# Reading the interface between a minibinder and a phage tail assembly chaperone

The starting design was an 87-residue minibinder that laid its third and fourth helices against a largely helical surface of its target, a phage tail assembly chaperone from Ralstonia solanacearum. Nothing here was measured: every structure and every effect came from computational prediction.

Target sequence: MSFKIALSETYRAPVEVTLPNEAGEAETSEFTAVFRRCTTTQLTELAEKSPRLVMAEVLAGWDGLVNGDGTAVPVTVDTRAALLEIPQALQALNQSFWTSVSTARAKN

Starting binder sequence: SLRRLLRRLDRELRAALADYPEEVRRFMAELKRLMREGRFAEARRLSFRYEEELIRRGEPAETPPRFIAASFGAIGEAEEMERRAAQ

Folding the sequences together gives this model.
């Protein structure tokens, strides 16, 4: 892959979420988050915001997120809001975002 | 509880920054104060500044992400606990 001066508006990052399943047992799931790329100035501003406010600004979508019946969860205003109301999902998304940002910055 | 969360964070940071126990002690003292006072934005700023310092001084590439994930994770958990308690 060649280096691109004009990077895409978004990028993908893995997310791991652990939630109790129907039997009450902890179950870890994976999906892919799609995050908006941020400038250094934007990251400094985001660093002071709560996870909810950060995800409101940077979470553009996802892939591989499924309902209990195995059907895909589409990216809509309502599903996005519902996802961010799940404490474990909000935490995992926030961790994925800041890990991806810090990893890129530390390697440069 | 906030107390248990902060003890967990202290252990995680001592592991991630094993070469700098006094820096972890000082960071945790200030972070605990801010979090007990509900000053979560200031706690995140403190953490972000320290993460920038770890990058600037050339710490191993895995250290800053490990630090910020643990610190922001704990702050986010504490803030969510406070939000849920207010409902």
């Amino acid at each position: 892959m060649s280096f691109k001066i004009a990077l895409s508006e978004t990028y993908r990052a893995p997310v791991e979420v652990t939630l109790p399943n129907e039997a009450g047992e902890a179950e870890t799931s994976e999906f892919t988050a799609v995050f908006r790329r941020c400038t250094t100035t934007q990251l400094t501003e985001l660093a002071e915001k709560s996870p909810r406010l950060v995800m409101a600004e940077v979470l553009a979508g996802w892939d591989g997120l499924v309902n209990g019946d195995g059907t895909a969860v589409p990216v809509t205003v309502d599903t996005r809001a519902a996802l961010l109301e799940i404490p474990q999902a909000l935490q995992a998304l926030n961790q994925s975002f800041w890990t991806s940002v810090s990893t890129a910055r530390a390697k440069n | 509880s906030l107390r248990r969360l902060l003890r967990r964070l202290d252990r995680e940071l001592r592991a991630a920054l094993a070469d700098y126990p006094e820096e972890v002690r000082r960071f945790m003292a200030e972070l605990k104060r801010l979090m007990r006072e509900g000053r979560f934005a200031e706690a995140r700023r403190l953490s972000f500044r320290y993460e920038e310092e770890l990058i600037r001084r050339g710490e191993p590439a895995e250290t800053p992400p490990r630090f910020i994930a643990a610190s922001f994770g704990a702050i986010g958990e504490a803030e969510e606990m406070e939000r849920r308690a207010a409902q």

On binder helix 3, Ala41, Arg44 and Arg45 met the target's Ala47 to Lys49, where a helix gave way to a loop, while Glu51 and Glu52 formed salt bridges with target Arg105. On helix 4, Pro64 and Pro65 lay against the stretch from target Ser102 to Ala106, and Ile68 and Phe72 rested on target Trp98. Farther along, binder Glu79, Glu80 and Arg83 faced a polar patch made of target Ser50, Arg52 and Glu85.

Every replacement below was made in the binder. Each mutant was compared with its parent, the best design up to that point.

## 1. Phe72 to Asp

The ring of Phe72 lay against target Ala47 and Trp98. With Asp in its place, the mutant scored far below the parent and was dropped. It had no reliable predicted position on the target. A short, charged side chain was probably a poor match for these nonpolar neighbours, since taking a carboxylate out of water is costly.

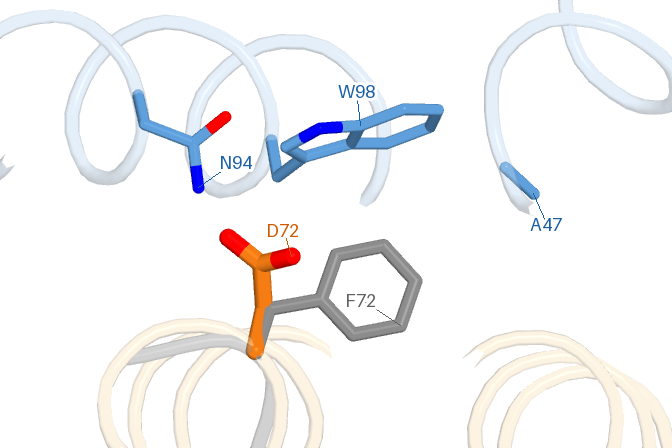
Phe72 to Asp, overlaid on the parent's pose, with the old side chain in gray, the new one in orange, and target Ala47, Asn94 and Trp98 in blue. Dashes in these pictures mark polar contacts in a single prediction; a bond that most other predictions lack is treated as absent in the text.

## 2. Pro64 to Glu

Pro64, early in helix 4, touched target Ala106 and was replaced by Glu. The predicted effect was strongly negative, so the parent stayed. No dependable complex emerged. Proline offers a compact nonpolar ring and restricts the backbone, and the loss of either feature may have mattered.

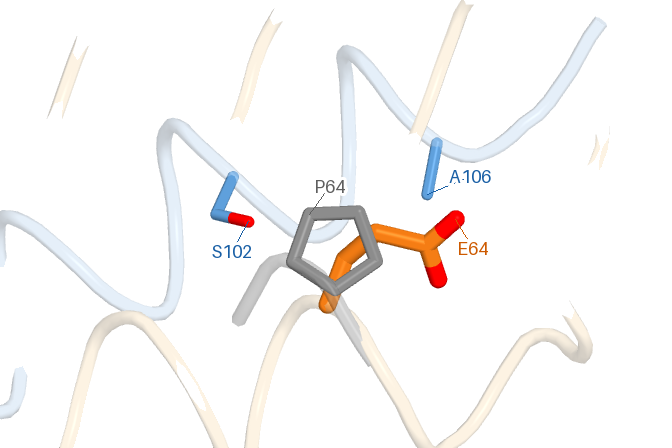
Pro64 to Glu beside target Ser102 and Ala106.

## 3. Arg44 to Gly and Phe72 to Met

Arg44 lay along target Ala47, Glu48 and Lys49, hydrogen bonding to the backbone of Glu48 and Lys49, while Phe72 covered target Ala47 and Trp98. Changed to Gly and Met respectively, they gave a mutant that scored far below the parent and was set aside. Its placement was uncertain, and this mutant alone could not show which replacement was responsible.

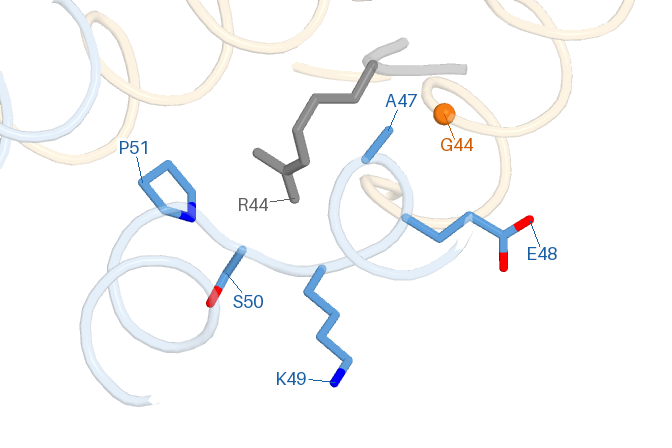
Arg44 to Gly beside the target stretch from Ala47 to Pro51.

## 4. Gly73 to Asn and Arg83 to Lys

Asn replaced Gly73, which only grazed target Gln91. Lys replaced Arg83, which formed a salt bridge with target Glu85 and leaned on the like-charged target Arg52. The predicted effect was large and negative, and neither was kept. There was no trustworthy pose to inspect. Asn may have crowded its neighbours, or Lys may have lacked arginine's reach despite sharing its charge.

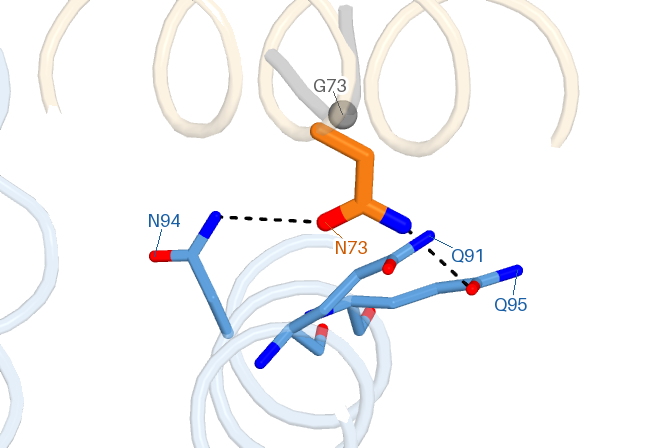
Gly73 to Asn near target Gln91, Asn94 and Gln95.

## 5. Glu79 to Leu and Arg83 to Trp

Glu79 rested on target Ser50, and Arg83 sat by target Arg52 and Glu85. The mutant carrying Leu79 and Trp83 scored far below the parent, which was retained. The prediction did not settle on a binding arrangement. Hydrophobic side chains plausibly suited this polar patch poorly, though their separate effects were unknown.

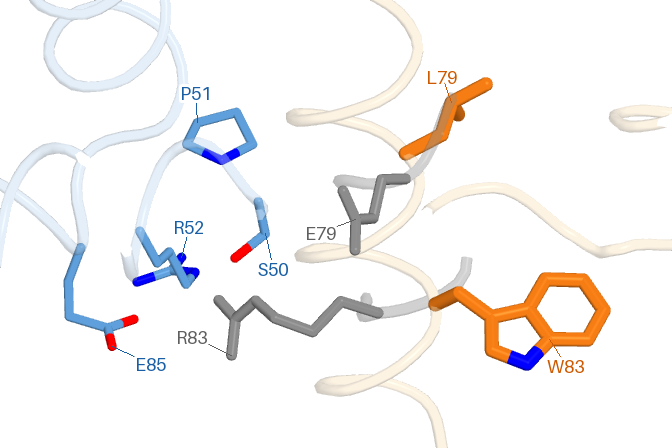
Glu79 to Leu and Arg83 to Trp, overlaid on the parent's pose, with target Ser50, Pro51, Arg52 and Glu85.

## 6. Gly73 to His and Glu77 to Leu

Gly73 and Glu77 each brushed target Gln91, and they became His and Leu. The predicted effect was sharply negative, and the pair was discarded. The binder could no longer be placed with confidence. Both mutants that enlarged Gly73 fared badly, which suggested limited room, but each carried another replacement that could have been the cause.

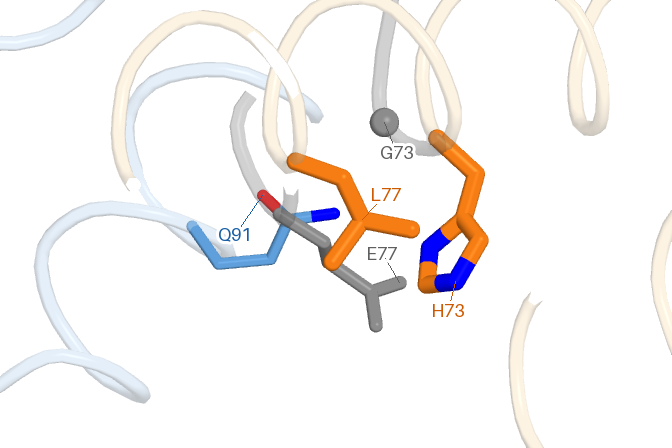
Gly73 to His and Glu77 to Leu, overlaid on the parent's pose, near target Gln91.

## 7. Ala69 to Tyr

Ala69 made only glancing contact with target Gln95 and Thr99. Replacing it with Tyr put the mutant far below the parent, and Ala stayed. No convincing complex was predicted. The likeliest reason was crowding: a lightly touching residue can still face a gap too narrow for an aromatic ring.

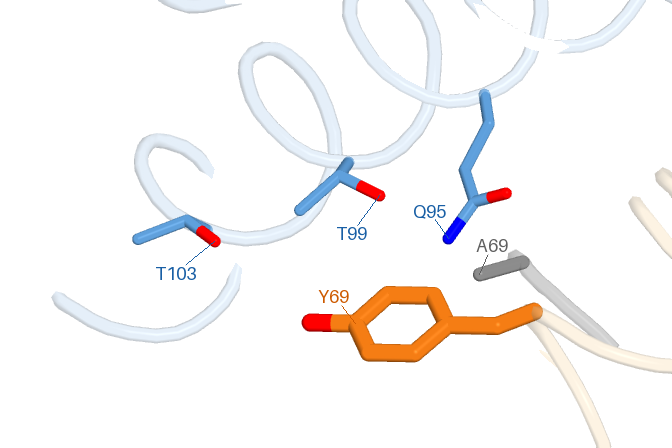
Ala69 to Tyr, overlaid on the parent's pose, with target Gln95, Thr99 and Thr103.

## 8. Pro65 to Leu and Phe72 to Tyr

Leu took the place of Pro65, which sat against target Ser102 and Thr103, and Tyr took that of Phe72, beside target Ala47 and Trp98. Together they had a strongly negative predicted effect and were not carried forward. The pose was unresolved. Leu may have disturbed the beginning of helix 4, or the added hydroxyl may have fitted badly among nonpolar groups.

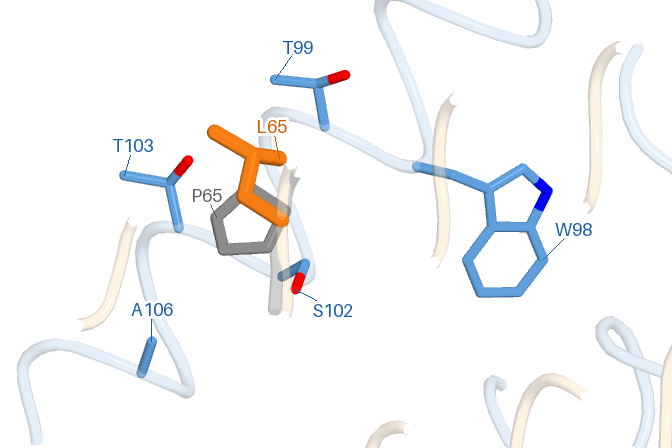
Pro65 to Leu, overlaid on the parent's pose, with target Trp98, Thr99, Ser102, Thr103 and Ala106.

## 9. Glu51 to Tyr and Ala69 to Gly

Glu51 hydrogen bonded to target Ser102 and paired with target Arg105, while Ala69 skimmed target Gln95 and Thr99. With Tyr51 and Gly69, the mutant scored above the parent and became the new parent.

Tyr51 kept the hydrogen bond to target Ser102 and also pressed against that residue. Gly69 lightly touched target Gln95, Trp98 and Thr99. Elsewhere, binder Pro65 reached target Thr99, and hydrogen bonds appeared between the Phe72 backbone and target Asn94, and between binder Arg44 and the backbone of target Ala47. In exchange, Arg44 stopped packing against target Lys49, and target Arg105 lost its contact with binder Phe48 and its salt bridge with binder Glu52. Tyr may have added useful surface, or Gly may have let helix 4 settle closer, but the gain could be credited only to the pair.

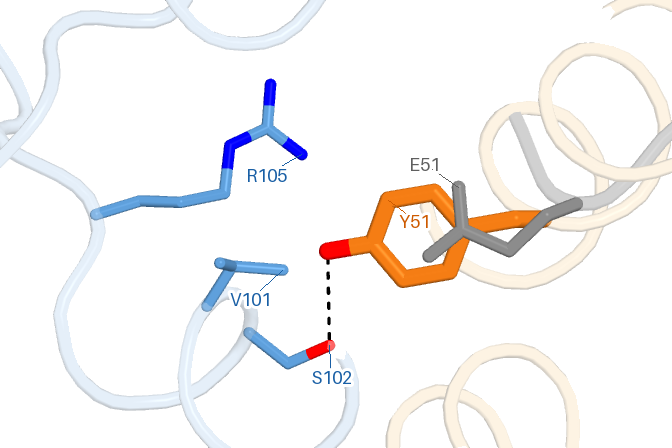
Glu51 to Tyr beside target Val101, Ser102 and Arg105.

## 10. Glu79 to His

Glu79, still resting on target Ser50, was replaced by His. The predicted effect was large and negative, so Glu remained. His79 touched target Ser50 as well, and the contacts therefore did not explain the drop. Losing a negative charge near target Arg52 was one possibility, consistent with the earlier mutant containing Leu79.

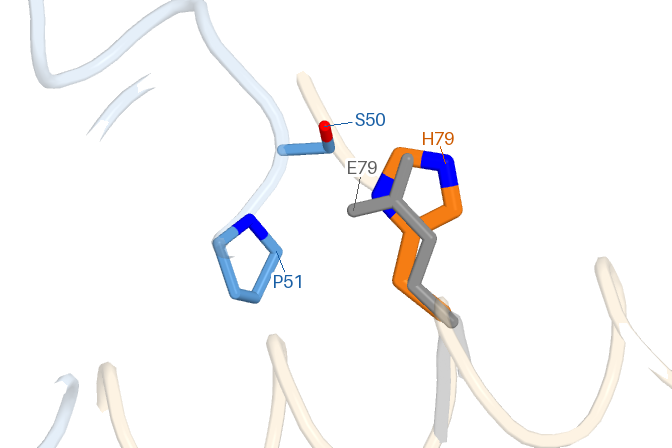
Glu79 to His beside target Ser50 and Pro51.

## 11. Pro65 to His and Glu80 to Tyr

In this parent, Pro65 lay on target Thr99 and Ser102, and Glu80 on target Arg52 and Leu90. The mutant with His65 and Tyr80 scored far below it and was dropped. No reliable pose remained. As in mutant 8, removing Pro65 may have unsettled the helix, although trading an acid for a bulky ring beside target Arg52 was also a plausible cause.

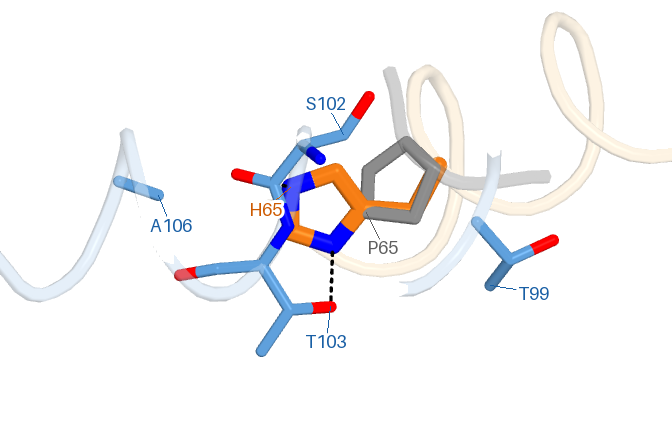
Pro65 to His near target Thr99, Ser102, Thr103 and Ala106.

## 12. Phe72 to Met

Phe72 contacted target Ala47 and Trp98, and its backbone hydrogen bonded to target Asn94. Replacing it with Met had a positive predicted effect, and this mutant became the parent.

Met72 kept the contacts with target Trp98 and Asn94 but left Ala47. Binder Phe48 now reached target Trp98, and binder Arg44 again lay against target Lys49. Unlike Asp, Met preserved the nonpolar character of the site, and its flexibility probably let neighbours pack better. This cast suspicion on Gly44 in mutant 3, although that mutant had a different parent.

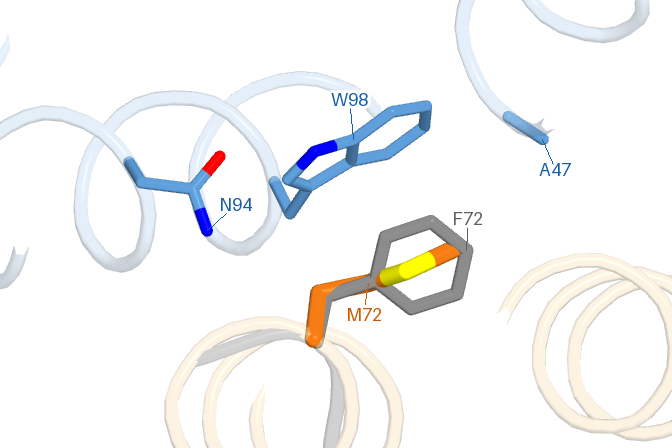
Phe72 to Met with target Ala47, Asn94 and Trp98.

## 13. Arg44 to Gly

Arg44 now lay against target Ala47 and Lys49 and hydrogen bonded to their backbone. With Gly there, the mutant scored far below the parent and was not kept. Its position on the target was uncertain. Gly has no side chain to reach the target backbone and tends to loosen helices, and either could account for both this result and mutant 3.

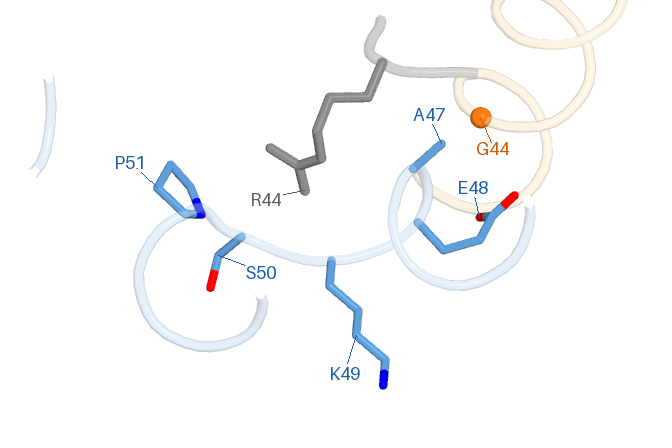
Arg44 to Gly, overlaid on the parent's pose, beside target Ala47 to Pro51.

## 14. Ala41 to Ser

Ala41, just within reach of target Ala47 and Glu48, became Ser. The predicted effect was roughly neutral, and the parent stood. Ser41 gained a hydrogen bond to the backbone of target Glu48, while binder Arg44 lost its bond to the backbone of target Ala47. Gain and loss may simply have cancelled.

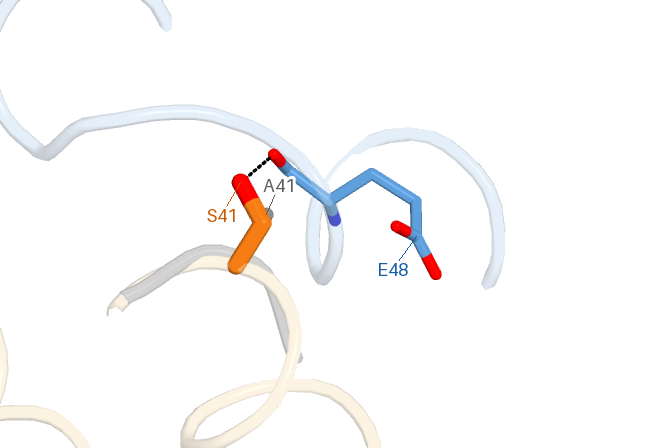
Ala41 to Ser beside target Glu48.

## 15. Arg44 to Ser and Phe48 to Met

Arg44 held the backbone of target Ala47 and Lys49, and Phe48 touched target Leu43, Thr44, Ala47 and Trp98. The mutant with Ser44 and Met48 scored above the parent, and both replacements were carried forward.

Ser44 still hydrogen bonded to the backbone of target Lys49, and Met48 stayed against target Ala47 and Trp98. Binder Ala41 settled onto target Lys49 and Ser50, and binder Arg45 gained a hydrogen bond to the backbone of target Glu48. Binder Met72 lost its backbone bond to target Asn94, and Glu79 its packing against target Ser50. Ser perhaps retained a polar link that Gly could not make, while the smaller side chains let helix 3 sit more snugly. Neither replacement was tested alone.

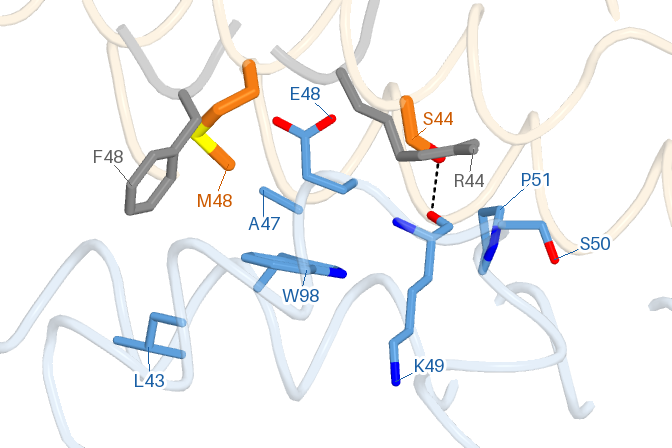
Arg44 to Ser and Phe48 to Met with target Leu43, Ala47 to Pro51, and Trp98.

## 16. Ala61 to Ile and Met81 to Ile

Ala61, in a binder loop, grazed target Ala106, and Met81 on helix 4 rested on target Pro87. Changing both to Ile had a strongly negative predicted effect, leaving the parent in place. No dependable arrangement was found. Ile branches close to the backbone, so it could have crowded the loop or fitted target Pro87 less well than Met.

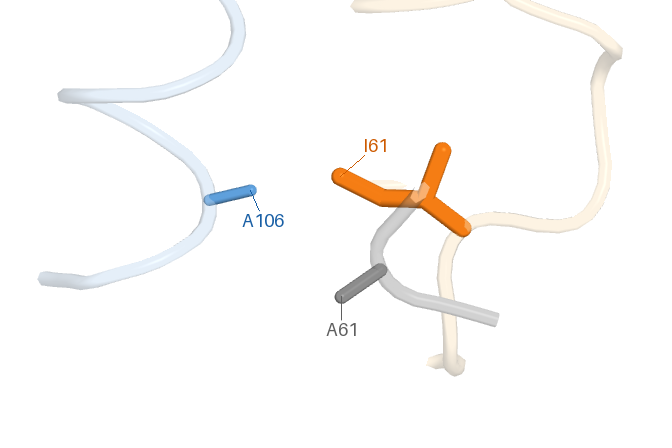
Ala61 to Ile, overlaid on the parent's pose, near target Ala106.

## 17. Glu77 to Gly

Glu77, which in this parent lay against target Pro87 and Gln91, was replaced by Gly. The mutant scored far below the parent and was discarded. It could not be placed reliably. Gly probably removed useful contact and made helix 4 less stable. Loss of the charge, shared with Leu77 in mutant 6, may also have contributed.

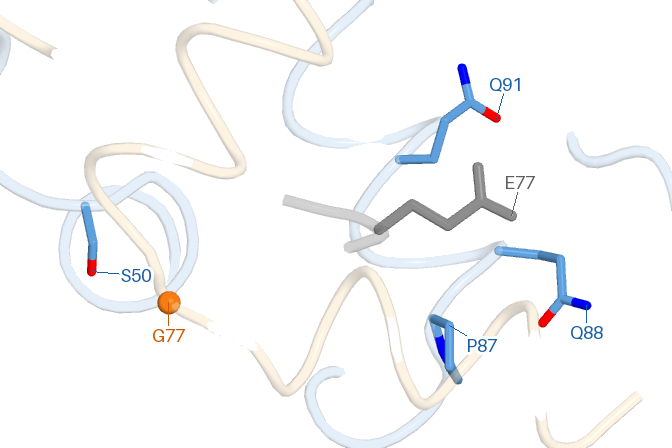
Glu77 to Gly, overlaid on the parent's pose, with target Ser50, Pro87, Gln88 and Gln91.

## The final design and what the target wants

The best design was mutant 15, which carried Arg44 to Ser, Phe48 to Met, Glu51 to Tyr, Ala69 to Gly and Phe72 to Met. It scored far above the starting design, and its interface was predicted with confidence.

Final binder sequence: SLRRLLRRLDRELRAALADYPEEVRRFMAELKRLMREGRFAEASRLSMRYYEELIRRGEPAETPPRFIGASMGAIGEAEEMERRAAQ

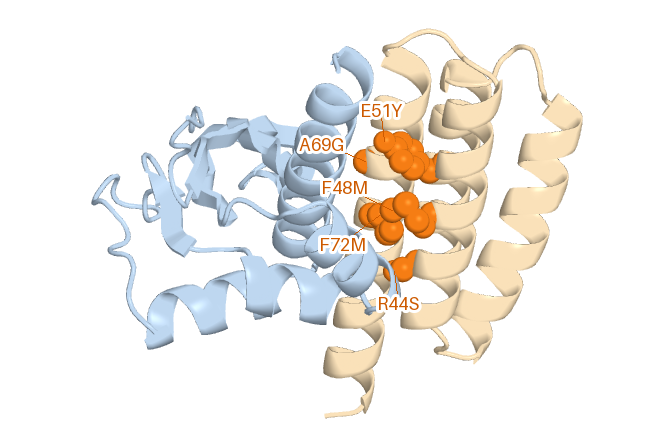
The whole final complex, with the target in pale blue, the binder in pale orange and the side chains that differ from the start as orange spheres.

The predictions favored a nonpolar centre around target Trp98, supplied by binder Met48, Ile68 and Met72. The evidence was clearest at position 72, where Met scored above Phe and Asp far below it.

Around that centre, they favored polar partners. Binder Ser44 and Arg45 hydrogen bonded to the target backbone at Lys49 and Glu48, and position 44 accommodated Arg, or Ser alongside Met48, but not Gly. Binder Tyr51 bonded to target Ser102, and in the final model binder Glu52 again paired with target Arg105. On helix 4, the acidic Glu77, Glu79 and Glu80 remained: Glu77 met target Pro87 and Gln91, Glu79 hydrogen bonded to target Ser50 and the Arg52 backbone, and Glu80 formed a salt bridge with target Arg52.

The predictions also favored compact residues along the first part of helix 4, namely Pro at 64 and Ala or Gly at 69. Keeping binder Ala61, Pro65, Gly73, Glu80, Met81 and Arg83 looked prudent, though these were changed only in pairs. The replacements most clearly to avoid, each strongly disfavored on its own, were an acid at 64 or 72, a large ring at 69, His at 79, and Gly at 44 or 77.